Biochemist: The target is a cupin domain-containing protein from Reichenbachiellaceae, possibly just one domain of it: MEVIRSIKSELIDSNRPIAKAIHKTDCGSTMCIGFNREMKLNEHVTHKPTTLLVLYGSIIYSEKAKTLQLDQLDQYKIPISMPHTVEAREDSMILLMQG

The starting binder is a nanobody: QVQLVETGGGLVQAGGSLRLSCAASGRTSDIYAMAWFRQAPGTEREFVALITDRGSTNYADSVKGRFVISRDNDKNMAYLQMNSLKSEDTAIYYCGASEMIIDDGGDNEDLYPYWGQGTQVTVSS

Predicted starting complex, target first:
């Protein structure tokens, strides 16, 4: 089963980002979120230590004090309880690793 | 932006029933998933149930067979019918909503940008 390939296939006709879990345990999870260009995640917070990794594409990550362009293979540790947004500059796939 | 308001909480005896409502307003056409989470004192928020705009549902194991989530897309409402209530169901119940397609059961609270203020449910023995 190929979570990333499934997301890419479903994005062809989607007007929304698509999130699927790659791995879940009692102690943590890895989520994959796919975007078509210009899709975004509206302002939200994370409640666990979270590392964002860009698998491919490019996103704009914004939090109060900074805005970052994250390209393929870039990583960023999202501060707990920090409001932030994510917007895809192009077709993109990210991992959110929590735990 | 989307605003969510929960109603219907209260005090109920064990074995009883209660129905929660969540009203969404604002940019409601953006909502894909509506969900209920709950939080007891000293714990993290835990998933209760999810319903998508197409009517697909998922439930936490602890509530399966007792709780029923439903949704009225025309009224932008989600409902949680809670039956056979137990003391461990005592919690603040929060309605959450997300615009993204969540295809993993919906139990990760960090995928929901919008939340209500919560409604208290207290189950007495």
């Amino acid at each position: 089963m190929e979570v990333i390939r499934s997301i890419k296939s479903e994005l062809i006709d989607s007007n929304r980002p698509i999130a699927k879990a790659i791995h879940k345990t009692d102690c943590g999870s890895t989520m994959c979120i796919g975007f078509n260009r210009e899709m975004k995640l509206n302002e939200h917070v994370t409640h666990k230590p979270t590392t964002l990794l860009v698998l491919y594409g490019s996103i704009i990550y914004s939090e109060k004090a900074k805005t970052l362009q994250l390209d393929q293979l870039d990583q960023y540790k999202i501060p707990i309880s920090m409001p932030h947004t994510v917007e895809a500059r192009e077709d993109s796939m990210i991992l959110l690793m929590q735990g | 932006q989307v605003q969510l308001v929960e109603t219907g909480g209260g005090l109920v005896q064990a074995g009883g029933s209660l129905r929660l409502s969540c009203a969404a307003s604002g940019r409601t056409s953006d909502i894909y998933a509506m969900a209920w989470f709950r939080q007891a004192p000293g714990t993290e928020r835990e998933f209760v149930a999810l319903i998508t705009d197409r009517g697909s549902t998922n439930y936490a194991d602890s509530v399966k067979g007792r709780f029923v989530i439903s949704r009225d897309n025309d009224k932008n409402m989600a409902y949680l019918q809670m039956n056979s209530l137990k003391s461990e169901d005592t919690a603040i119940y929060y309605c959450g909503a997300s615009e993204m397609i969540i295809d993993d059961g919906g139990d990760n609270e960090d995928l929901y940008p919008y939340w209500g203020q919560g409604t208290q449910v207290t189950v007495s023995s």

Where do they meet?

Structural biologist: The binder's CDR3 runs along target P17 to A21 and reaches K24, M31, N42, H47 and Q98, while CDR1 and CDR2 meet target R16. Numbering is sequential along each chain, not an antibody scheme. All structures and outcomes here are computed predictions, plausible but untested by experiment.

Biochemist: What do the binder swaps I31L and D110G do?

Structural biologist: I31, in CDR1, grazes target R16. D110, in CDR3, lies against target T46 and hydrogen-bonds to H47 and Q98. The pair is predicted to be neutral, so the start remains the running best. Glycine gives up those bonds, but binder E109 gains a salt bridge to target K48, which may compensate.

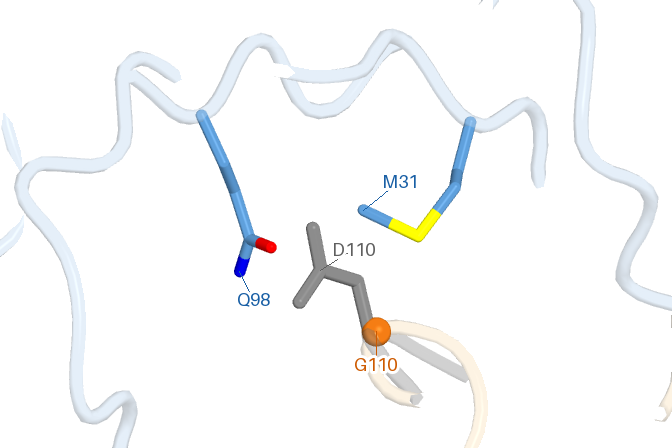
D110G near target M31 and Q98, with the old binder overlaid on the new pose; old side chains are gray, new ones orange and target residues blue. Here and below, any dashes link polar atoms that lie close in one sampled model; the description keeps to bonds found in a majority of the models.

Biochemist: And S29D, Y32G, N58D and M100L together?

Structural biologist: In CDR1, binder S29 makes a backbone hydrogen bond to target R16, and Y32 rests against that arginine. N58, in CDR2, has no lasting contact. M100, in CDR3, sits on target P17, A19, I33 and L41. The modelled interface improves, and all four swaps carry forward. D29 and G32 only brush R16, while L100 retains P17, A19 and L41. Leucine plausibly suits that hydrophobic patch, but no single swap can take the credit.

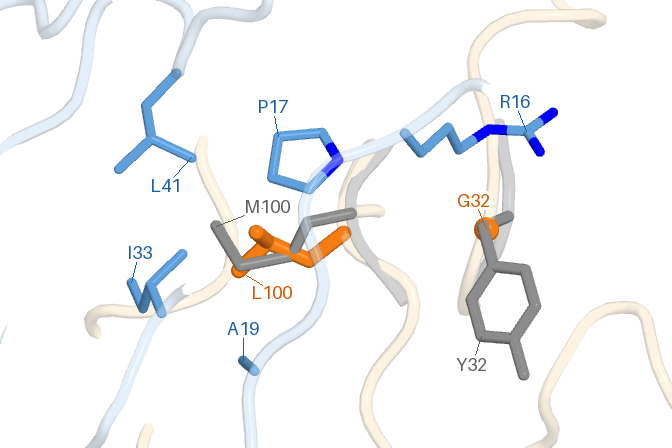
M100L and Y32G with target R16, P17, A19, I33 and L41.

Biochemist: What about D30W, I31Y, D104Y and N108H?

Structural biologist: Binder D30 and I31 skim target R16. In CDR3, D104 lies against target K20 and A21, pairing backbones with A21, and N108 hydrogen-bonds to Q98. This variant ranks far worse. Y104 keeps A21 but loses K20, and H108 bonds to target S29 instead of Q98. Trading acids for bulky rings may suit this basic surface poorly.

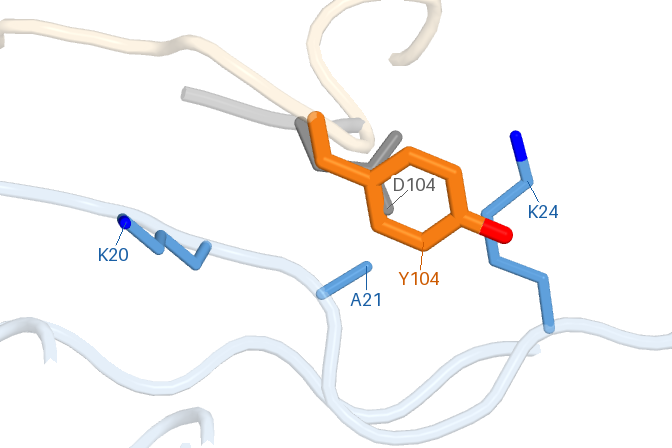
D104Y with target K20, A21 and K24.

Biochemist: How do D30N and G105S fare?

Structural biologist: Binder D30 lightly touches target R16, as G105, in CDR3, does A21 and M31. The interface deteriorates sharply in the model. N30 stays peripheral, S105 presses on A21 and M31, and binder D104 loses its backbone bond to A21. Crowding may be responsible, or the lost charge near R16.

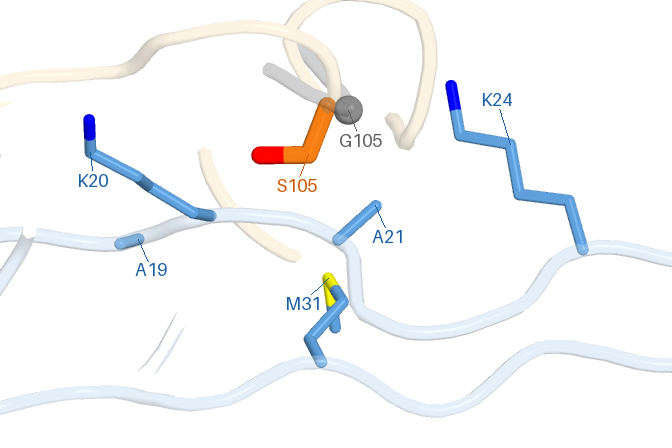
G105S with target A19, K20, A21, K24 and M31.

Biochemist: What does D53E do alone?

Structural biologist: Binder D53, in CDR2, forms a salt bridge with target R16. The variant is superior by the score and becomes the running best. E53 keeps the bridge and also lies against the arginine, while binder D30 and E99 gain contacts with target N42. The extra methylene may let the neighbouring loops settle more comfortably.

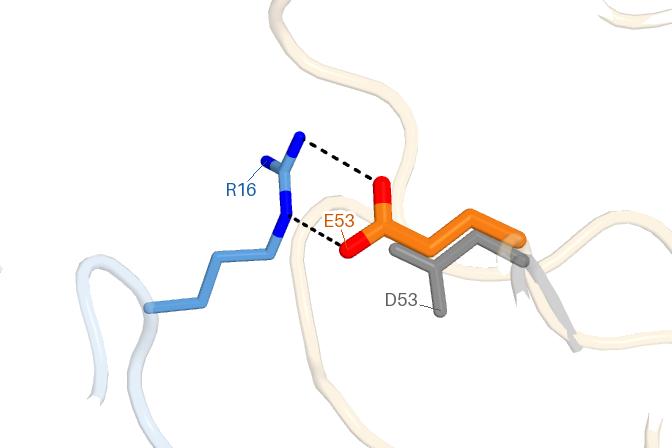
D53E with target R16.

Biochemist: Then D104V, N108E, D110T and Y114H, all in CDR3?

Structural biologist: Binder D104 contacts target K20 and A21, N108 bonds to Q98, D110 holds T46, H47 and Q98, and Y114 bonds to N42. The set is predicted to be strongly deleterious. E108 gains salt bridges to target K24 and K48, but V104 loses K20, T110 retains only Q98, and H114 loses contact. The new charge pairs apparently cannot offset the losses.

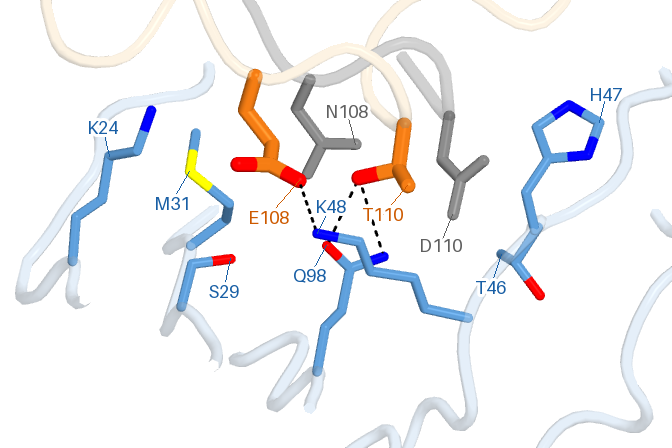
D110T and N108E with target K24, S29, M31, T46, H47, K48 and Q98.

Biochemist: And E109H with Y114Q?

Structural biologist: In CDR3, E109 leans on target H47, and Y114 rests on and hydrogen-bonds to N42. The variant ranks better, so both swaps join the running best. Neither new residue holds a steady contact. Target R16 changes partners, releasing binder D29 and its bridge with E53 while engaging D30 and E99. That rearrangement may be the benefit, since the swapped residues' own contacts don't explain it.

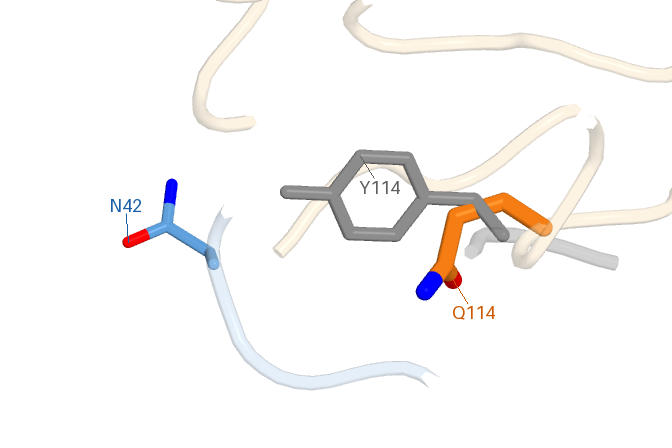
Y114Q with target N42.

Biochemist: What happens with G105Y?

Structural biologist: Binder G105 sits just within reach of target A21, K24 and M31. The variant is far inferior by the score. Tyrosine covers all of them and hydrogen-bonds to target S29, but binder D30 and E99 lose bonds to R16. Together with the serine variant, this suggests that the loop needs glycine's small size or backbone freedom.

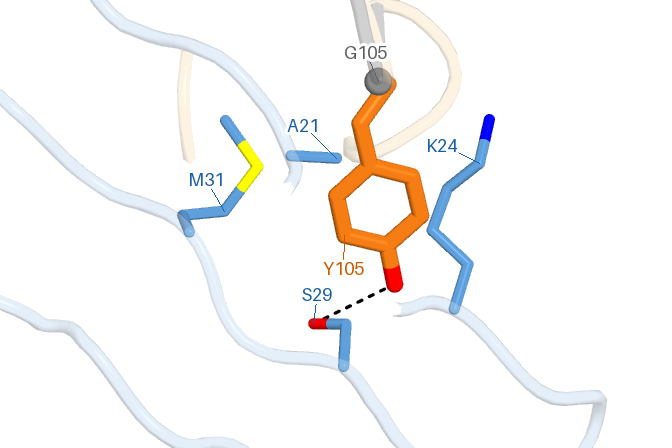
G105Y with target A21, K24, S29 and M31.

Biochemist: How about I101F?

Structural biologist: Binder I101, in CDR3, nestles against target R16 and I18 and pairs backbones with P17 and A19. The modelled interface deteriorates. F101 keeps the backbone bonds and I18 but no longer lies against R16, which exchanges its salt bridges to binder D30 and E99 for one to E53. The ring probably fits less well beside the arginine.

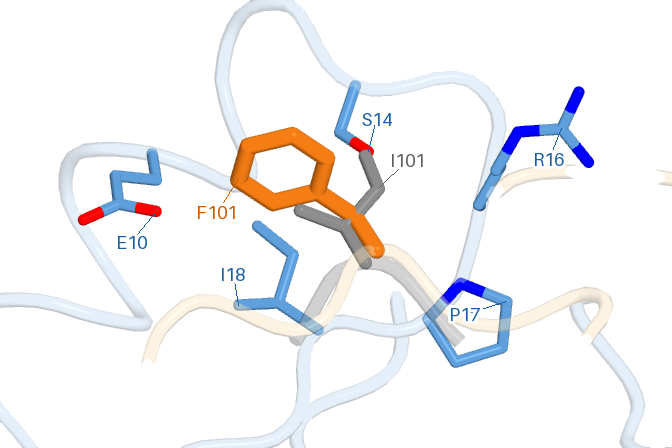
I101F with target E10, S14, R16, P17 and I18.

Biochemist: And I101L combined with E53T?

Structural biologist: Binder I101 has those same contacts, while E53 now only grazes target N15 and R16. The ranking is essentially unchanged, and the running best stands. L101 reproduces isoleucine's contacts, and T53 makes no stable ones. A branched aliphatic chain seems sufficient at 101, and E53 may matter less now that R16 has other partners.

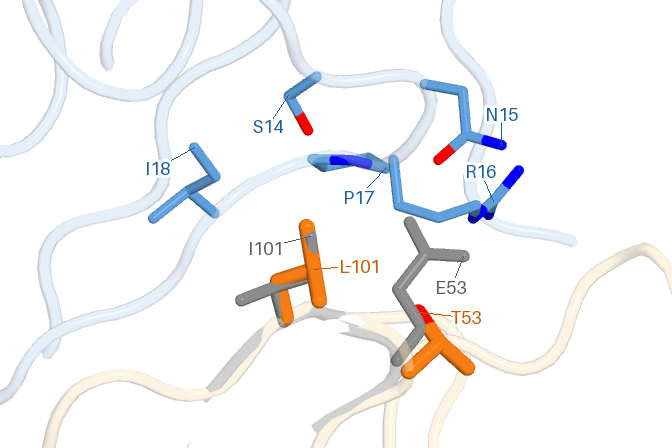
I101L and E53T with target S14, N15, R16, P17 and I18.

Biochemist: What does D110I do?

Structural biologist: Binder D110 lies against target T46 and H47, bonding to Q98 and to both the backbone and side chain of H47. The variant ranks far worse. The model cannot place the binder reliably, so there are no new contacts to interpret. Isoleucine would presumably put hydrophobic bulk against polar groups it cannot satisfy.

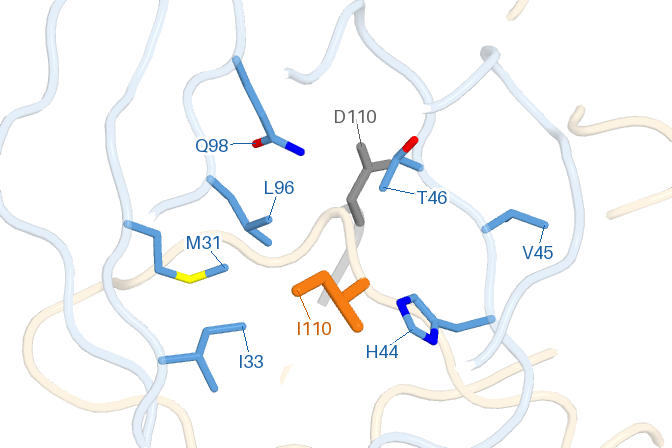
D110I with target M31, I33, H44, V45, T46, L96 and Q98.

Biochemist: What about D110Y with E53T?

Structural biologist: Binder D110 holds target T46, H47 and Q98, and E53 skims N15 and R16. This pair is predicted to be highly deleterious. Again the binder's position is uncertain. Since E53T was tolerated alongside I101L, tyrosine is the likelier cause, perhaps being too large for the space.

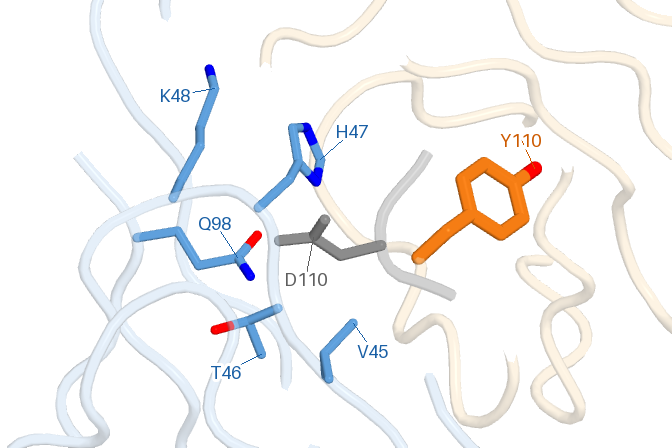
D110Y with target V45, T46, H47, K48 and Q98.

Biochemist: And R27K?

Structural biologist: Binder R27, in CDR1, has no persistent contact with the target. The variant is level by the score and is not kept. Lysine makes no such contact either, so exchanging positive side chains here probably leaves the interface alone.

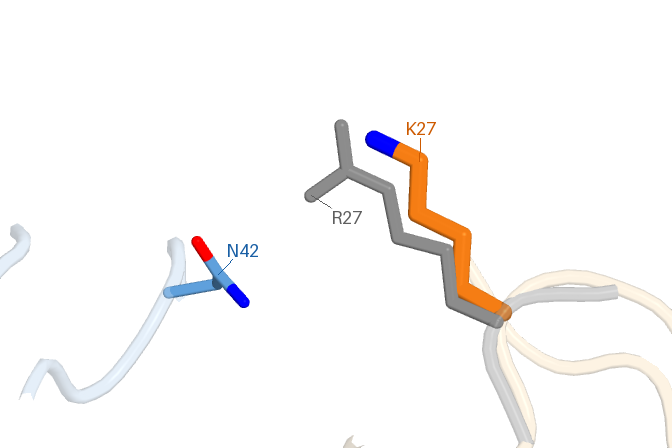
R27K with target N42.

Biochemist: How do D104N and D107G fare?

Structural biologist: Both CDR3 aspartates form salt bridges with target K24, and D104 also contacts K20 and A21. The variant ranks worse. N104 still touches A21 and bonds to its backbone, but G107 makes no steady contact and both bridges disappear. K24 probably favors an acidic partner, though the two swaps can't be separated.

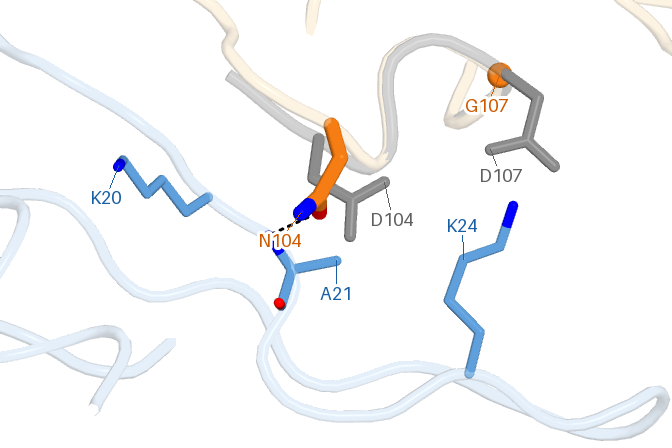
D104N and D107G with target K20, A21 and K24.

Biochemist: What about D30E and I102F?

Structural biologist: Binder D30 has a salt bridge and a backbone bond to target R16, plus a hydrogen bond to N42. I102, in CDR3, brushes target A19. The modelled interface deteriorates greatly. E30 keeps only N42, F102 presses on A19, and binder E99 loses its R16 bridge. Either the longer acid or the ring could be disturbing the arrangement around R16.

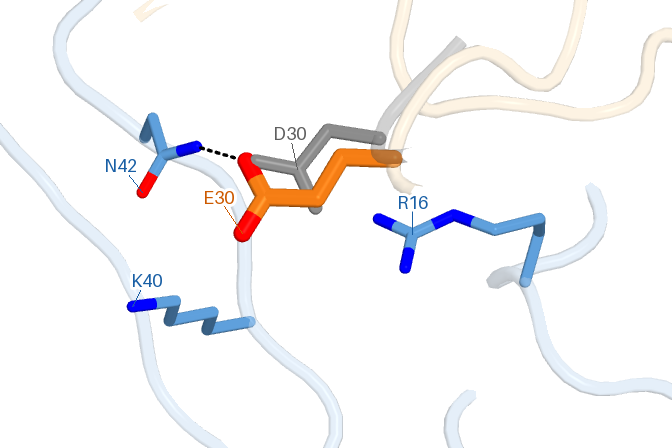
D30E with target R16, K40 and N42.

Biochemist: And D110N?

Structural biologist: Binder D110 contacts target T46 and bonds to H47 and Q98. The variant is far inferior by the score. Asparagine keeps only the bond to H47's backbone, and binder D104 loses its bridge to target K24. The shape is nearly the same, so the carboxylate's charge and hydrogen-bond acceptors likely matter. Glycine may have been tolerated because it inserts no mismatched side chain, or because that variant still had E109 to reach target K48.

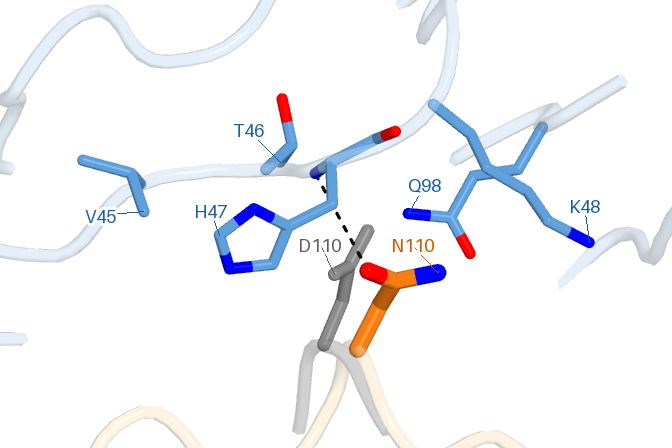
D110N with target V45, T46, H47, K48 and Q98.

Biochemist: Which design is best overall?

Structural biologist: The one carrying S29D, Y32G, D53E, N58D, M100L, E109H and Y114Q. It ranks far better than the start, and its interface is predicted with confidence: QVQLVETGGGLVQAGGSLRLSCAASGRTDDIGAMAWFRQAPGTEREFVALITERGSTDYADSVKGRFVISRDNDKNMAYLQMNSLKSEDTAIYYCGASELIIDDGGDNHDLYPQWGQGTQVTVSS

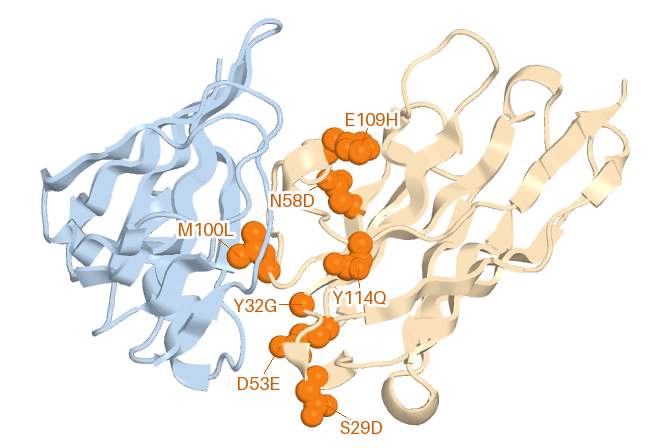
The whole final complex, with the target pale blue, the binder pale orange and side chains that differ from the start as orange spheres.

Biochemist: So what does this target want from a binder?

Structural biologist: The predictions favor a CDR3 that pairs backbones with target P17, A19 and A21 through binder positions 101, 103 and 104. They favor an aliphatic residue such as leucine at 100, against target P17, A19, I33 and L41, and isoleucine or leucine at 101, beside R16 and I18.

Around that core, they favor acids: binder D30 and E99 for target R16 and N42, D104 and D107 for K24, and D110 for H47 and Q98. Binder N108 also bonds to Q98, and R54 pairs with target E10, though neither was tested alone.

Binder position 105 appears to need glycine, whereas 27 accepts lysine, and 109 and 114 need no direct contact. The predictions argue against rings at 101 or 105, removing the acids facing target K24, and replacing D110 with a hydrophobic side chain or even its own amide.